# A helical minibinder against tubulin-specific chaperone A

## The target and its site

The target was tubulin-specific chaperone A from the fungal family Hymenogastraceae. Its site lay along helices, where hydrophobic side chains were interspersed with many charged ones. All structures and binding outcomes described here came from computation, and none was measured.

Target sequence: MSDSAAAVQKQLKIKSSAIQRLAKETKLYGTETAALEAKKAKFIADGAEEWDIKNATKMVDESKKMVIDTKTRLDKAVEDLQALIASAKEEFNLAEDEALLNAERIVQEASA

Starting binder, 74 residues: DEEDEERYIELIELAIDLAEEWLEEALAIDDPEEKREARKEFREGLERVKKVAGYSGFSNSEFERRMKELEDRL

In silico complex, binder last:
């Protein structure tokens, strides 16, 4: 196996791990957004002052931007890994490699 | 209110647990190039976690201390 094939195997593992971490991060920020939405709804229901409701609304909006940003990073990471998988199959004969098969599984789970 | 604070503390603790997992994985990498990339991703992820913590309005010296300890280990 050439040094280039070994480098591709390493990149498959690195990018797979990054996708798994980004997926966890996306879920964490989505959970935070839901909590902030509940807080805003409670302020409205309790008749909180306009300033408190406006601030709660801003925090919901900012947390939604973080979810979108992290999901965009996740989608990019998936796209990059898909390209690497294709190259690993075509140029390096890694179609049955364990790291490649694991990367395909992770892409499939991230795309669901 | 007390219920809201408990929820935010739980979310922050989950964020710290994720960051510690990230750091441990980065520190275990032997290859210099892979380690440099993992450190970069950790630093960027840590900044996102800090930003999200600020949205809840919750921050205290203990949270800031723990985040700094993670940064210093990098």
């Amino acid at each position: 196996m050439s040094d280039s094939a070994a480098a591709v195997q390493k990149q498959l593992k690195i990018k797979s791990s990054a996708i798994q971490r980004l997926a966890k991060e996306t879920k964490l920020y989505g959970t935070e957004t839901a909590a902030l939405e509940a807080k805003k709804a409670k302020f409205i229901a309790d008749g909180a002052e306009e300033w408190d409701i406006k601030n709660a609304t801003k925090m919901v909006d900012e947390s939604k931007k973080m979810v979108i940003d992290t999901k965009t990073r996740l989608d990019k990471a998936v796209e990059d890994l898909q390209a690497l998988i294709a190259s690993a199959k075509e140029e390096f004969n890694l179609a049955e490699d364990e790291a490649l098969l694991n990367a395909e599984r992770i892409v499939q789970e991230a795309s669901a | 209110d007390e219920e809201d604070e408990e929820r935010y503390i739980e979310l922050i603790e989950l964020a710290i647990d994720l960051a510690e997992e990230w750091l441990e994985e980065a520190l275990a990498i032997d290859d210099p190039e892979e380690k440099r990339e993992a450190r970069k991703e950790f630093r960027e992820g840590l900044e996102r976690v800090k930003k999200v913590a600020g949205y809840s309005g919750f921050s205290n010296s203990e949270f800031e201390r723990r985040m700094k300890e993670l940064e210093d280990r990098l």

The binder met the site with helix 1, helix 2 and the connecting loop. Each mutant was built on and compared with the baseline, the best design up to that point.

## Helix 2 and the connecting loop

V49I made the binder far more likely to bind, by the model, and became the baseline. Both side chains only grazed target Y29 from helix 2, so local contact did not explain the gain. The pose shifted, letting binder E25 pack against target A18 and R21 and the backbone of binder A28 hydrogen-bond to target K10.

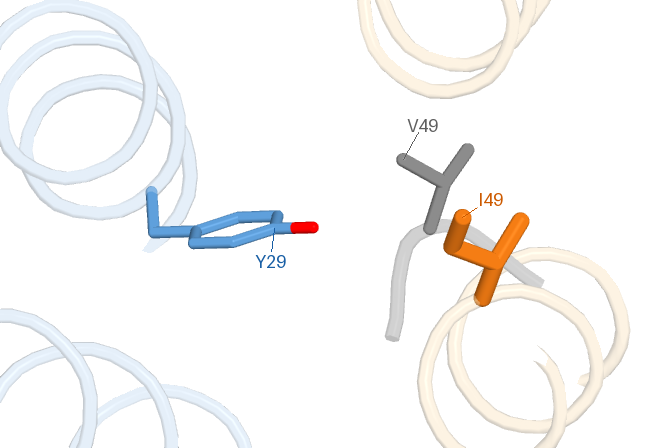
V49I beside target Y29, with the old side chain gray, the new one orange and target residues blue. Each close-up shows one of several predicted models, with close polar atoms joined by dashes; the text follows the consensus of the predictions, so the two can differ.

R7Y/I29L/E34D was predicted to be far less likely to bind, and no reliable pose emerged. Binder R7 had formed a salt bridge with target E32, which tyrosine could not reproduce. Loop residue I29 had rested on target I14, while binder E34 had scarcely reached the target. Their separate effects were unresolved.

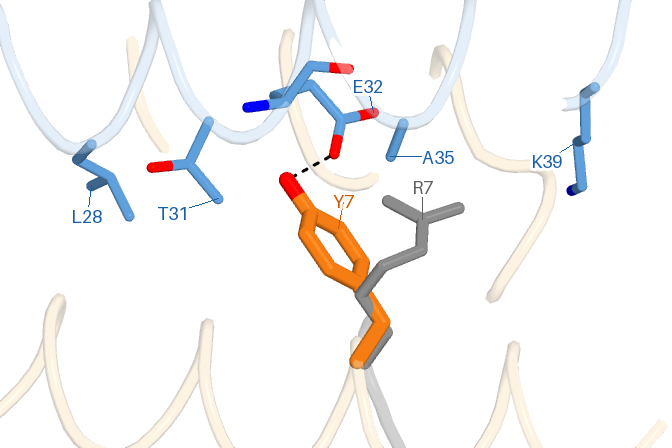
R7Y with target L28, T31, E32, A35 and K39.

With W22F/E41W/Y55W, the modelled likelihood of binding fell. Binder F22 still lay against target R21, but W41 exchanged a salt bridge to target R73 for packing on A18, L22 and A77. Binder W55 spread across target L36, E62, S63 and M66. The pose shifted and binder E25 lost its packing on target A18 and R21, perhaps a cost of accommodating larger rings.

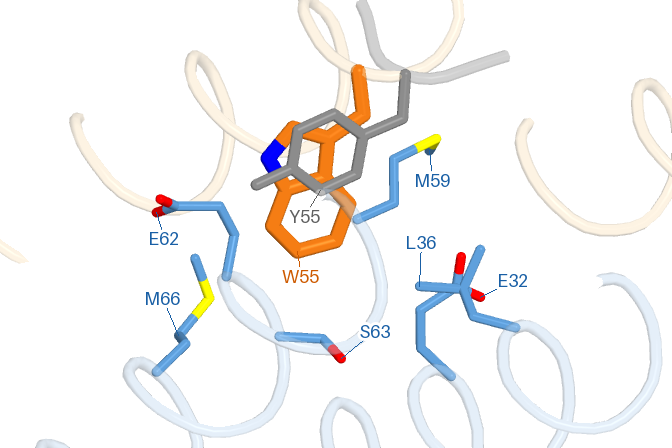
Y55W with target L36, M59, E62, S63 and M66.

## The later turns of helix 1

E25R/D30A/Y55D left the binder far less likely to bind in the model, without a dependable pose. Binder E25 and D30 had formed salt bridges with target R21 and K10, respectively, and Y55 had covered target M59 and E62. The mutations probably removed favorable charge pairs while bringing like charges together near target R21 and E62.

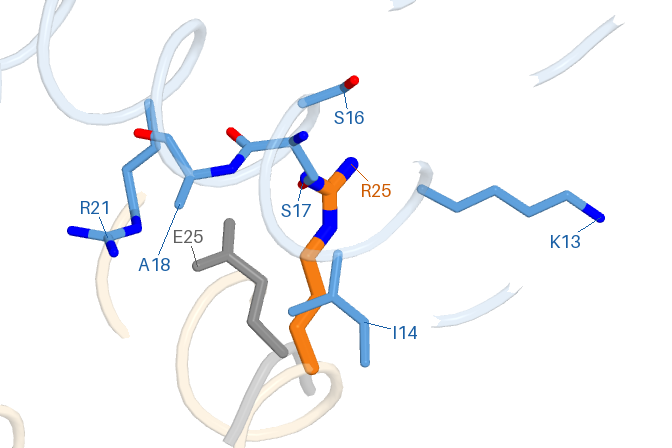
E25R, with the mutant laid onto the earlier pose, near target I14, S17, A18 and R21.

For I9D/I16L/A28E, predicted binding was also far less likely. Binder positions 9 and 16 had no lasting target contact before or after. At position 28, glutamate lost alanine's packing on target I14 and its backbone hydrogen bond to K10. A small residue may have fitted better here, although the aspartate could also have disturbed the binder's fold.

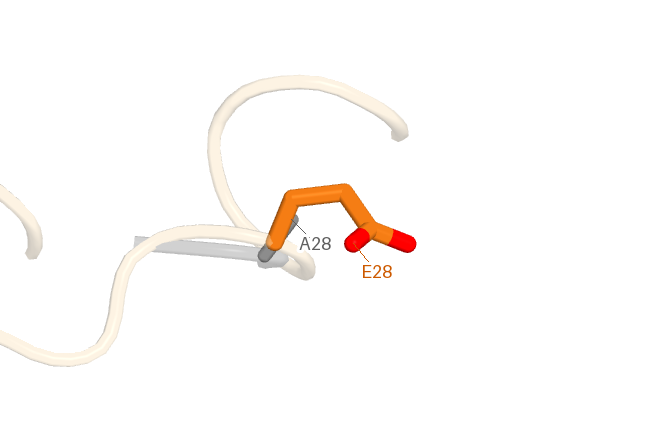
A28E, with the old binder laid onto the new pose and no target residue close enough to be drawn.

A15Y/W22N/E25N was less likely to bind, by the model. Binder Y15 reached further than alanine, packing on target L28 and Y29 and hydrogen-bonding to E32. Both asparagines hydrogen-bonded to target R21, but the salt bridge from binder E25 was gone, and in the shifted pose binder A28 left target K10 and I14. Neutral hydrogen bonds may have been poor substitutes for the charge pair.

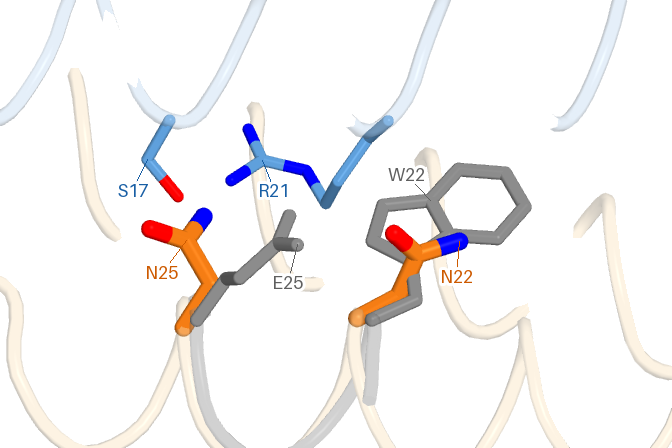
E25N and W22N near target S17 and R21, with the old binder laid onto the new pose.

The model rated A15I/E25Y/Y55F far less likely to bind. Binder I15 packed on target L28, and F55 settled among target L36, K39, F43, N55, A56 and M59 as the pose moved. Binder Y25, however, only brushed target S17 and made no contact with R21, while binder A28 again lost its hold. Added packing elsewhere apparently did not compensate.

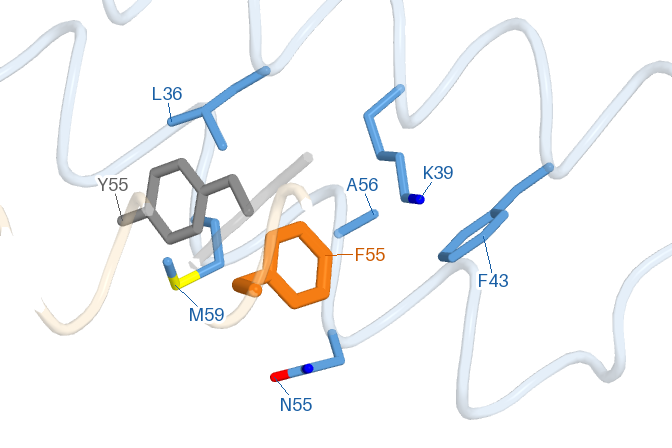
Y55F among target L36, K39, F43 and M59, with the old binder laid onto the new pose.

## The surfaces facing target R73 and L28

I16L/E41Q/G54R raised the predicted likelihood of binding, and all three mutations were carried forward. Binder Q41 stayed against target R73 without the former salt bridge, and positions 16 and 54 remained out of steady contact. In the shifted pose, binder Y8 engaged target A35 and binder L11 packed on T31, while binder E25 lost some contacts. The mutated side chains offered no clear explanation.

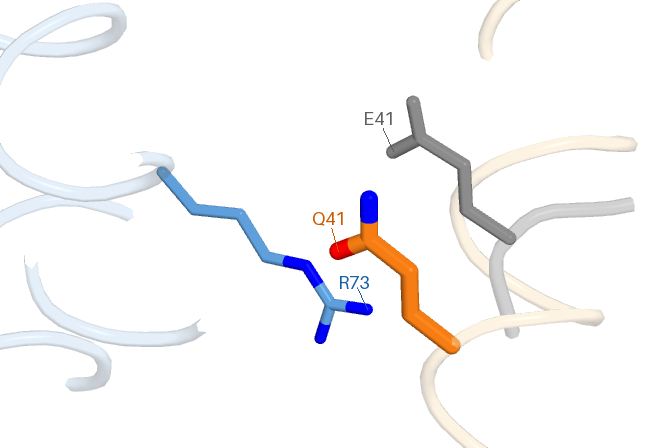
E41Q beside target R73.

L14V left the binder about as likely to bind, by the model, and was not kept. Leucine and valine both packed from helix 1 onto target L28, suggesting that this contact tolerated a shorter hydrophobic side chain.

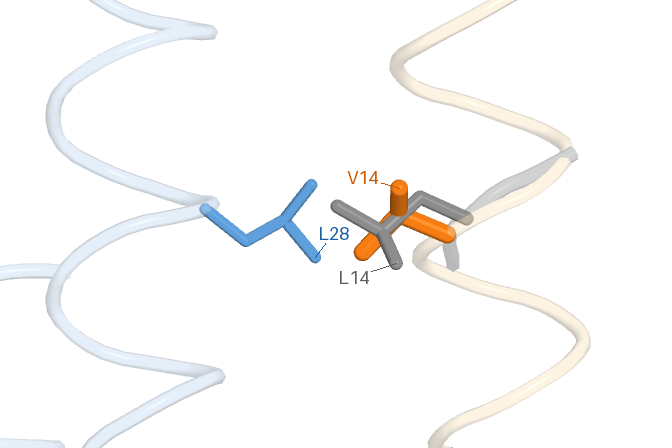
L14V beside target L28.

## Helix 2 from target L36 to R73

R7M/K51G/Y55R made binding less likely in the model. Binder M7 retained only a glancing contact with target A35, and G51 gave up lysine's packing on target M59 and salt bridge to E62. Binder R55 paired with target E32 and E62 but left L36 and K39, which tyrosine had covered. The pose shifted, and the new charge pairs seemingly did not make up for lost packing.

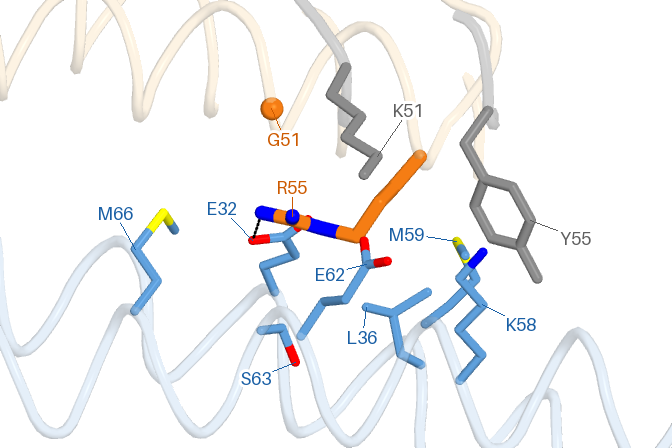
Y55R and K51G with target E32, L36, M59 and E62.

E21W/E34S/V52F was far less likely to bind, according to the model. Binder E21 and E34 lost their salt bridges to target K24 and K15, respectively, although W21 packed on target R21. Binder F52 lost valine's contact with target E32 and hardly reached L36. Lost charge pairing, a poorly fitting ring or both could have been responsible.

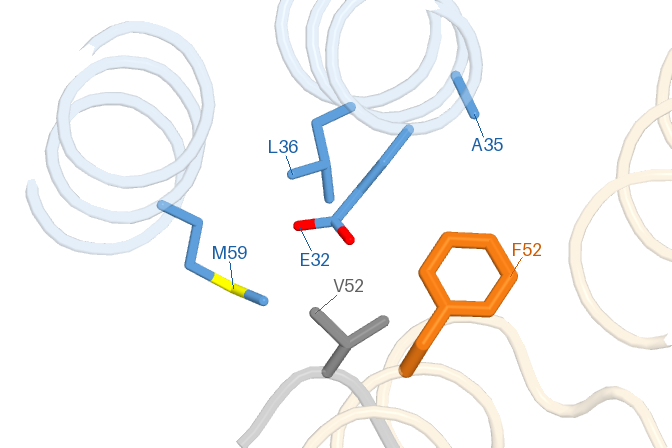
V52F with target E32, A35, L36 and M59.

With I9A/E44R/A53H, predicted binding became more likely, and this mutant became the baseline. Binder positions 9 and 53 made no persistent target contact. Position 44 switched salt-bridge partners from target R73 to D69, and binder Q41 gained a hydrogen bond to R73. Arginine's reach to the aspartate plausibly helped, though it was not tested alone.

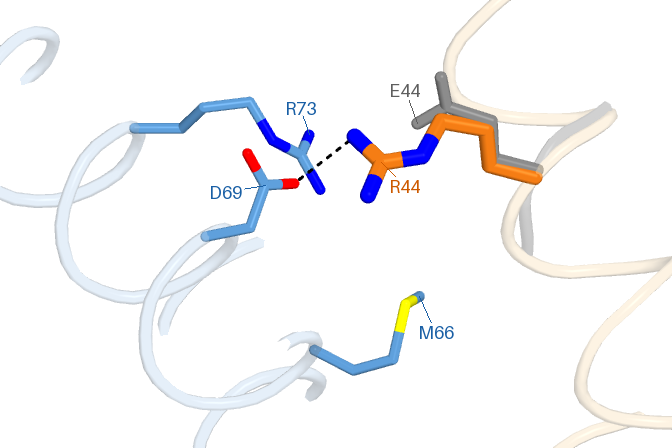
E44R with target M66, D69 and R73.

I29L/I49G/V52I was more likely to bind, by the model, and was adopted in full. Binder L29 packed on target I14, which isoleucine no longer contacted in the baseline. Binder I52 kept valine's contact with target E32 and extended to L36, so modest aliphatic adjustments may have improved the fit. Position 49 was out of contact before and after, and its earlier benefit evidently did not make isoleucine indispensable.

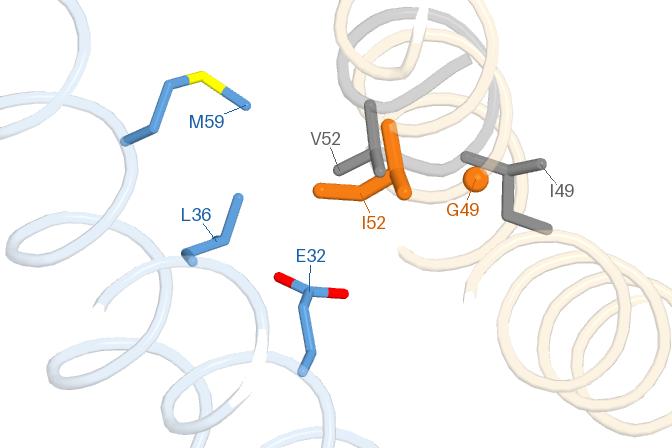
V52I and I49G with target E32, L36 and M59.

## The surfaces facing target R21 and M59

For E25F/K51R/Y55F, the modelled likelihood of binding dropped sharply. Binder F25 packed on target I14, S17, A18 and R21 but could not keep the salt bridge to R21. Binder R51 stayed on target M59 without pairing with E62. Binder F55 covered much the same patch as tyrosine but lost a hydrogen bond to target K39. Broader packing again seemed unable to replace polar contacts.

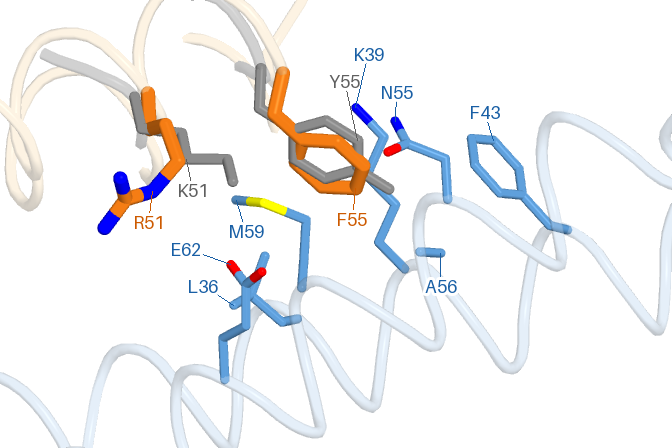
Y55F and K51R with target L36, K39, M59 and E62.

L18I made no appreciable difference to the predicted likelihood of binding, and the baseline stood. Isoleucine kept the helix 1 packing on target K24 and E25 but not on R21. Binder E21 moved its salt bridge from target R21 to K24, possibly an even exchange.

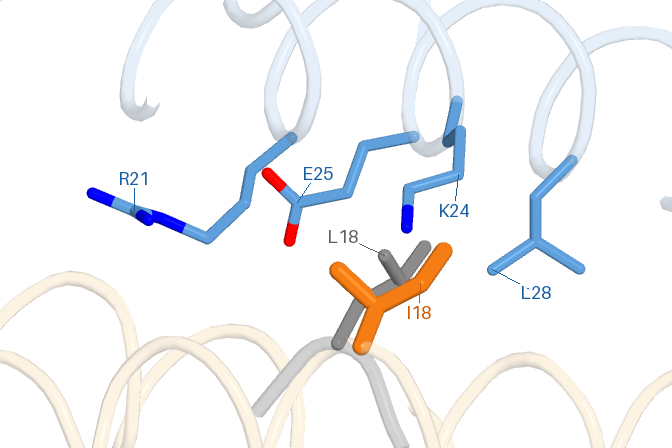
L18I with target R21, K24, E25 and L28.

L14Q/K51E/Y55F was about as likely to bind as the baseline, by the model, and was not retained. Binder Q14 still packed on target L28, and F55 on target L36, K39 and M59. Binder E51 lost the salt bridge to target E62 but also ended the like-charge approach to K58, and binder D4 gained a salt bridge to target K39. This tolerance of Y55F suggested that other mutations, particularly those at binder E25, caused the large losses in earlier mutants containing it.

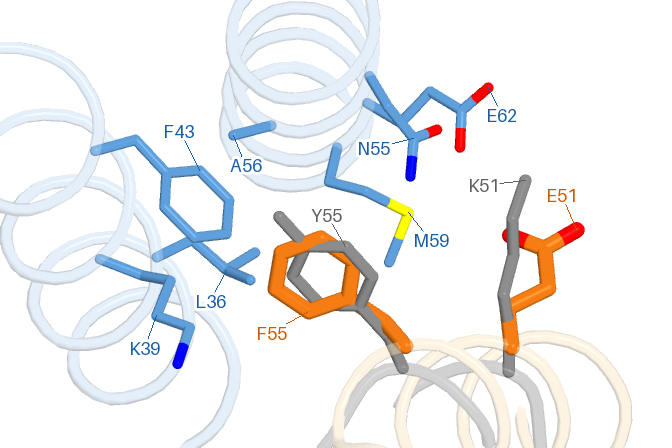
Y55F and K51E with target L36, K39, M59 and E62.

## The whole interface

The best design carried I9A/I16L/I29L/E41Q/E44R/V49G/V52I/A53H/G54R relative to the start. It had a confidently predicted interface and was far more likely to bind than the starting binder, by the model.

Final sequence: DEEDEERYAELIELALDLAEEWLEEALALDDPEEKREARKQFRRGLERGKKIHRYSGFSNSEFERRMKELEDRL

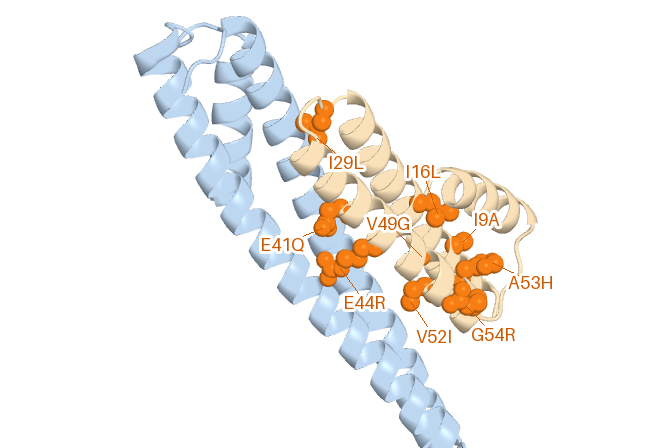
The final complex, with the target pale blue, the binder pale orange and side chains that differ from the start as orange spheres.

## What the target wants from a binder

The predictions favored acidic residues opposite the target's basic patch, with binder E21 and E25 facing target R21 and binder D30 facing K10. Every mutant replacing binder E25 fared worse, although each carried other mutations. Nearby, the favored arrangement had a small binder A28, L29 against target I14, and W22 across target A18, R21, L22 and E25.

Along helix 1, binder L11, L14 and L18 covered the target surface from R21 to E32, with some latitude at positions 14 and 18. Along helix 2, the predictions favored a medium aliphatic residue at binder position 52 against target E32 and L36, and tyrosine or phenylalanine at 55 against target L36, K39 and M59. Binder R44 and R48 supplied long basic side chains for target D69, E32 and E62 while packing on M66, and binder E37 and Q41 met target R73.

The predictions disfavored mutants with charge or tryptophan at binder position 55, a ring at 52, larger residues at 15 or 28, or replacements of binder R7, W22 or E34. These were tested only in combination, so each remained a tentative warning. More broadly, trading the salt bridges around target R21 and K10 for extra bulk was not favored.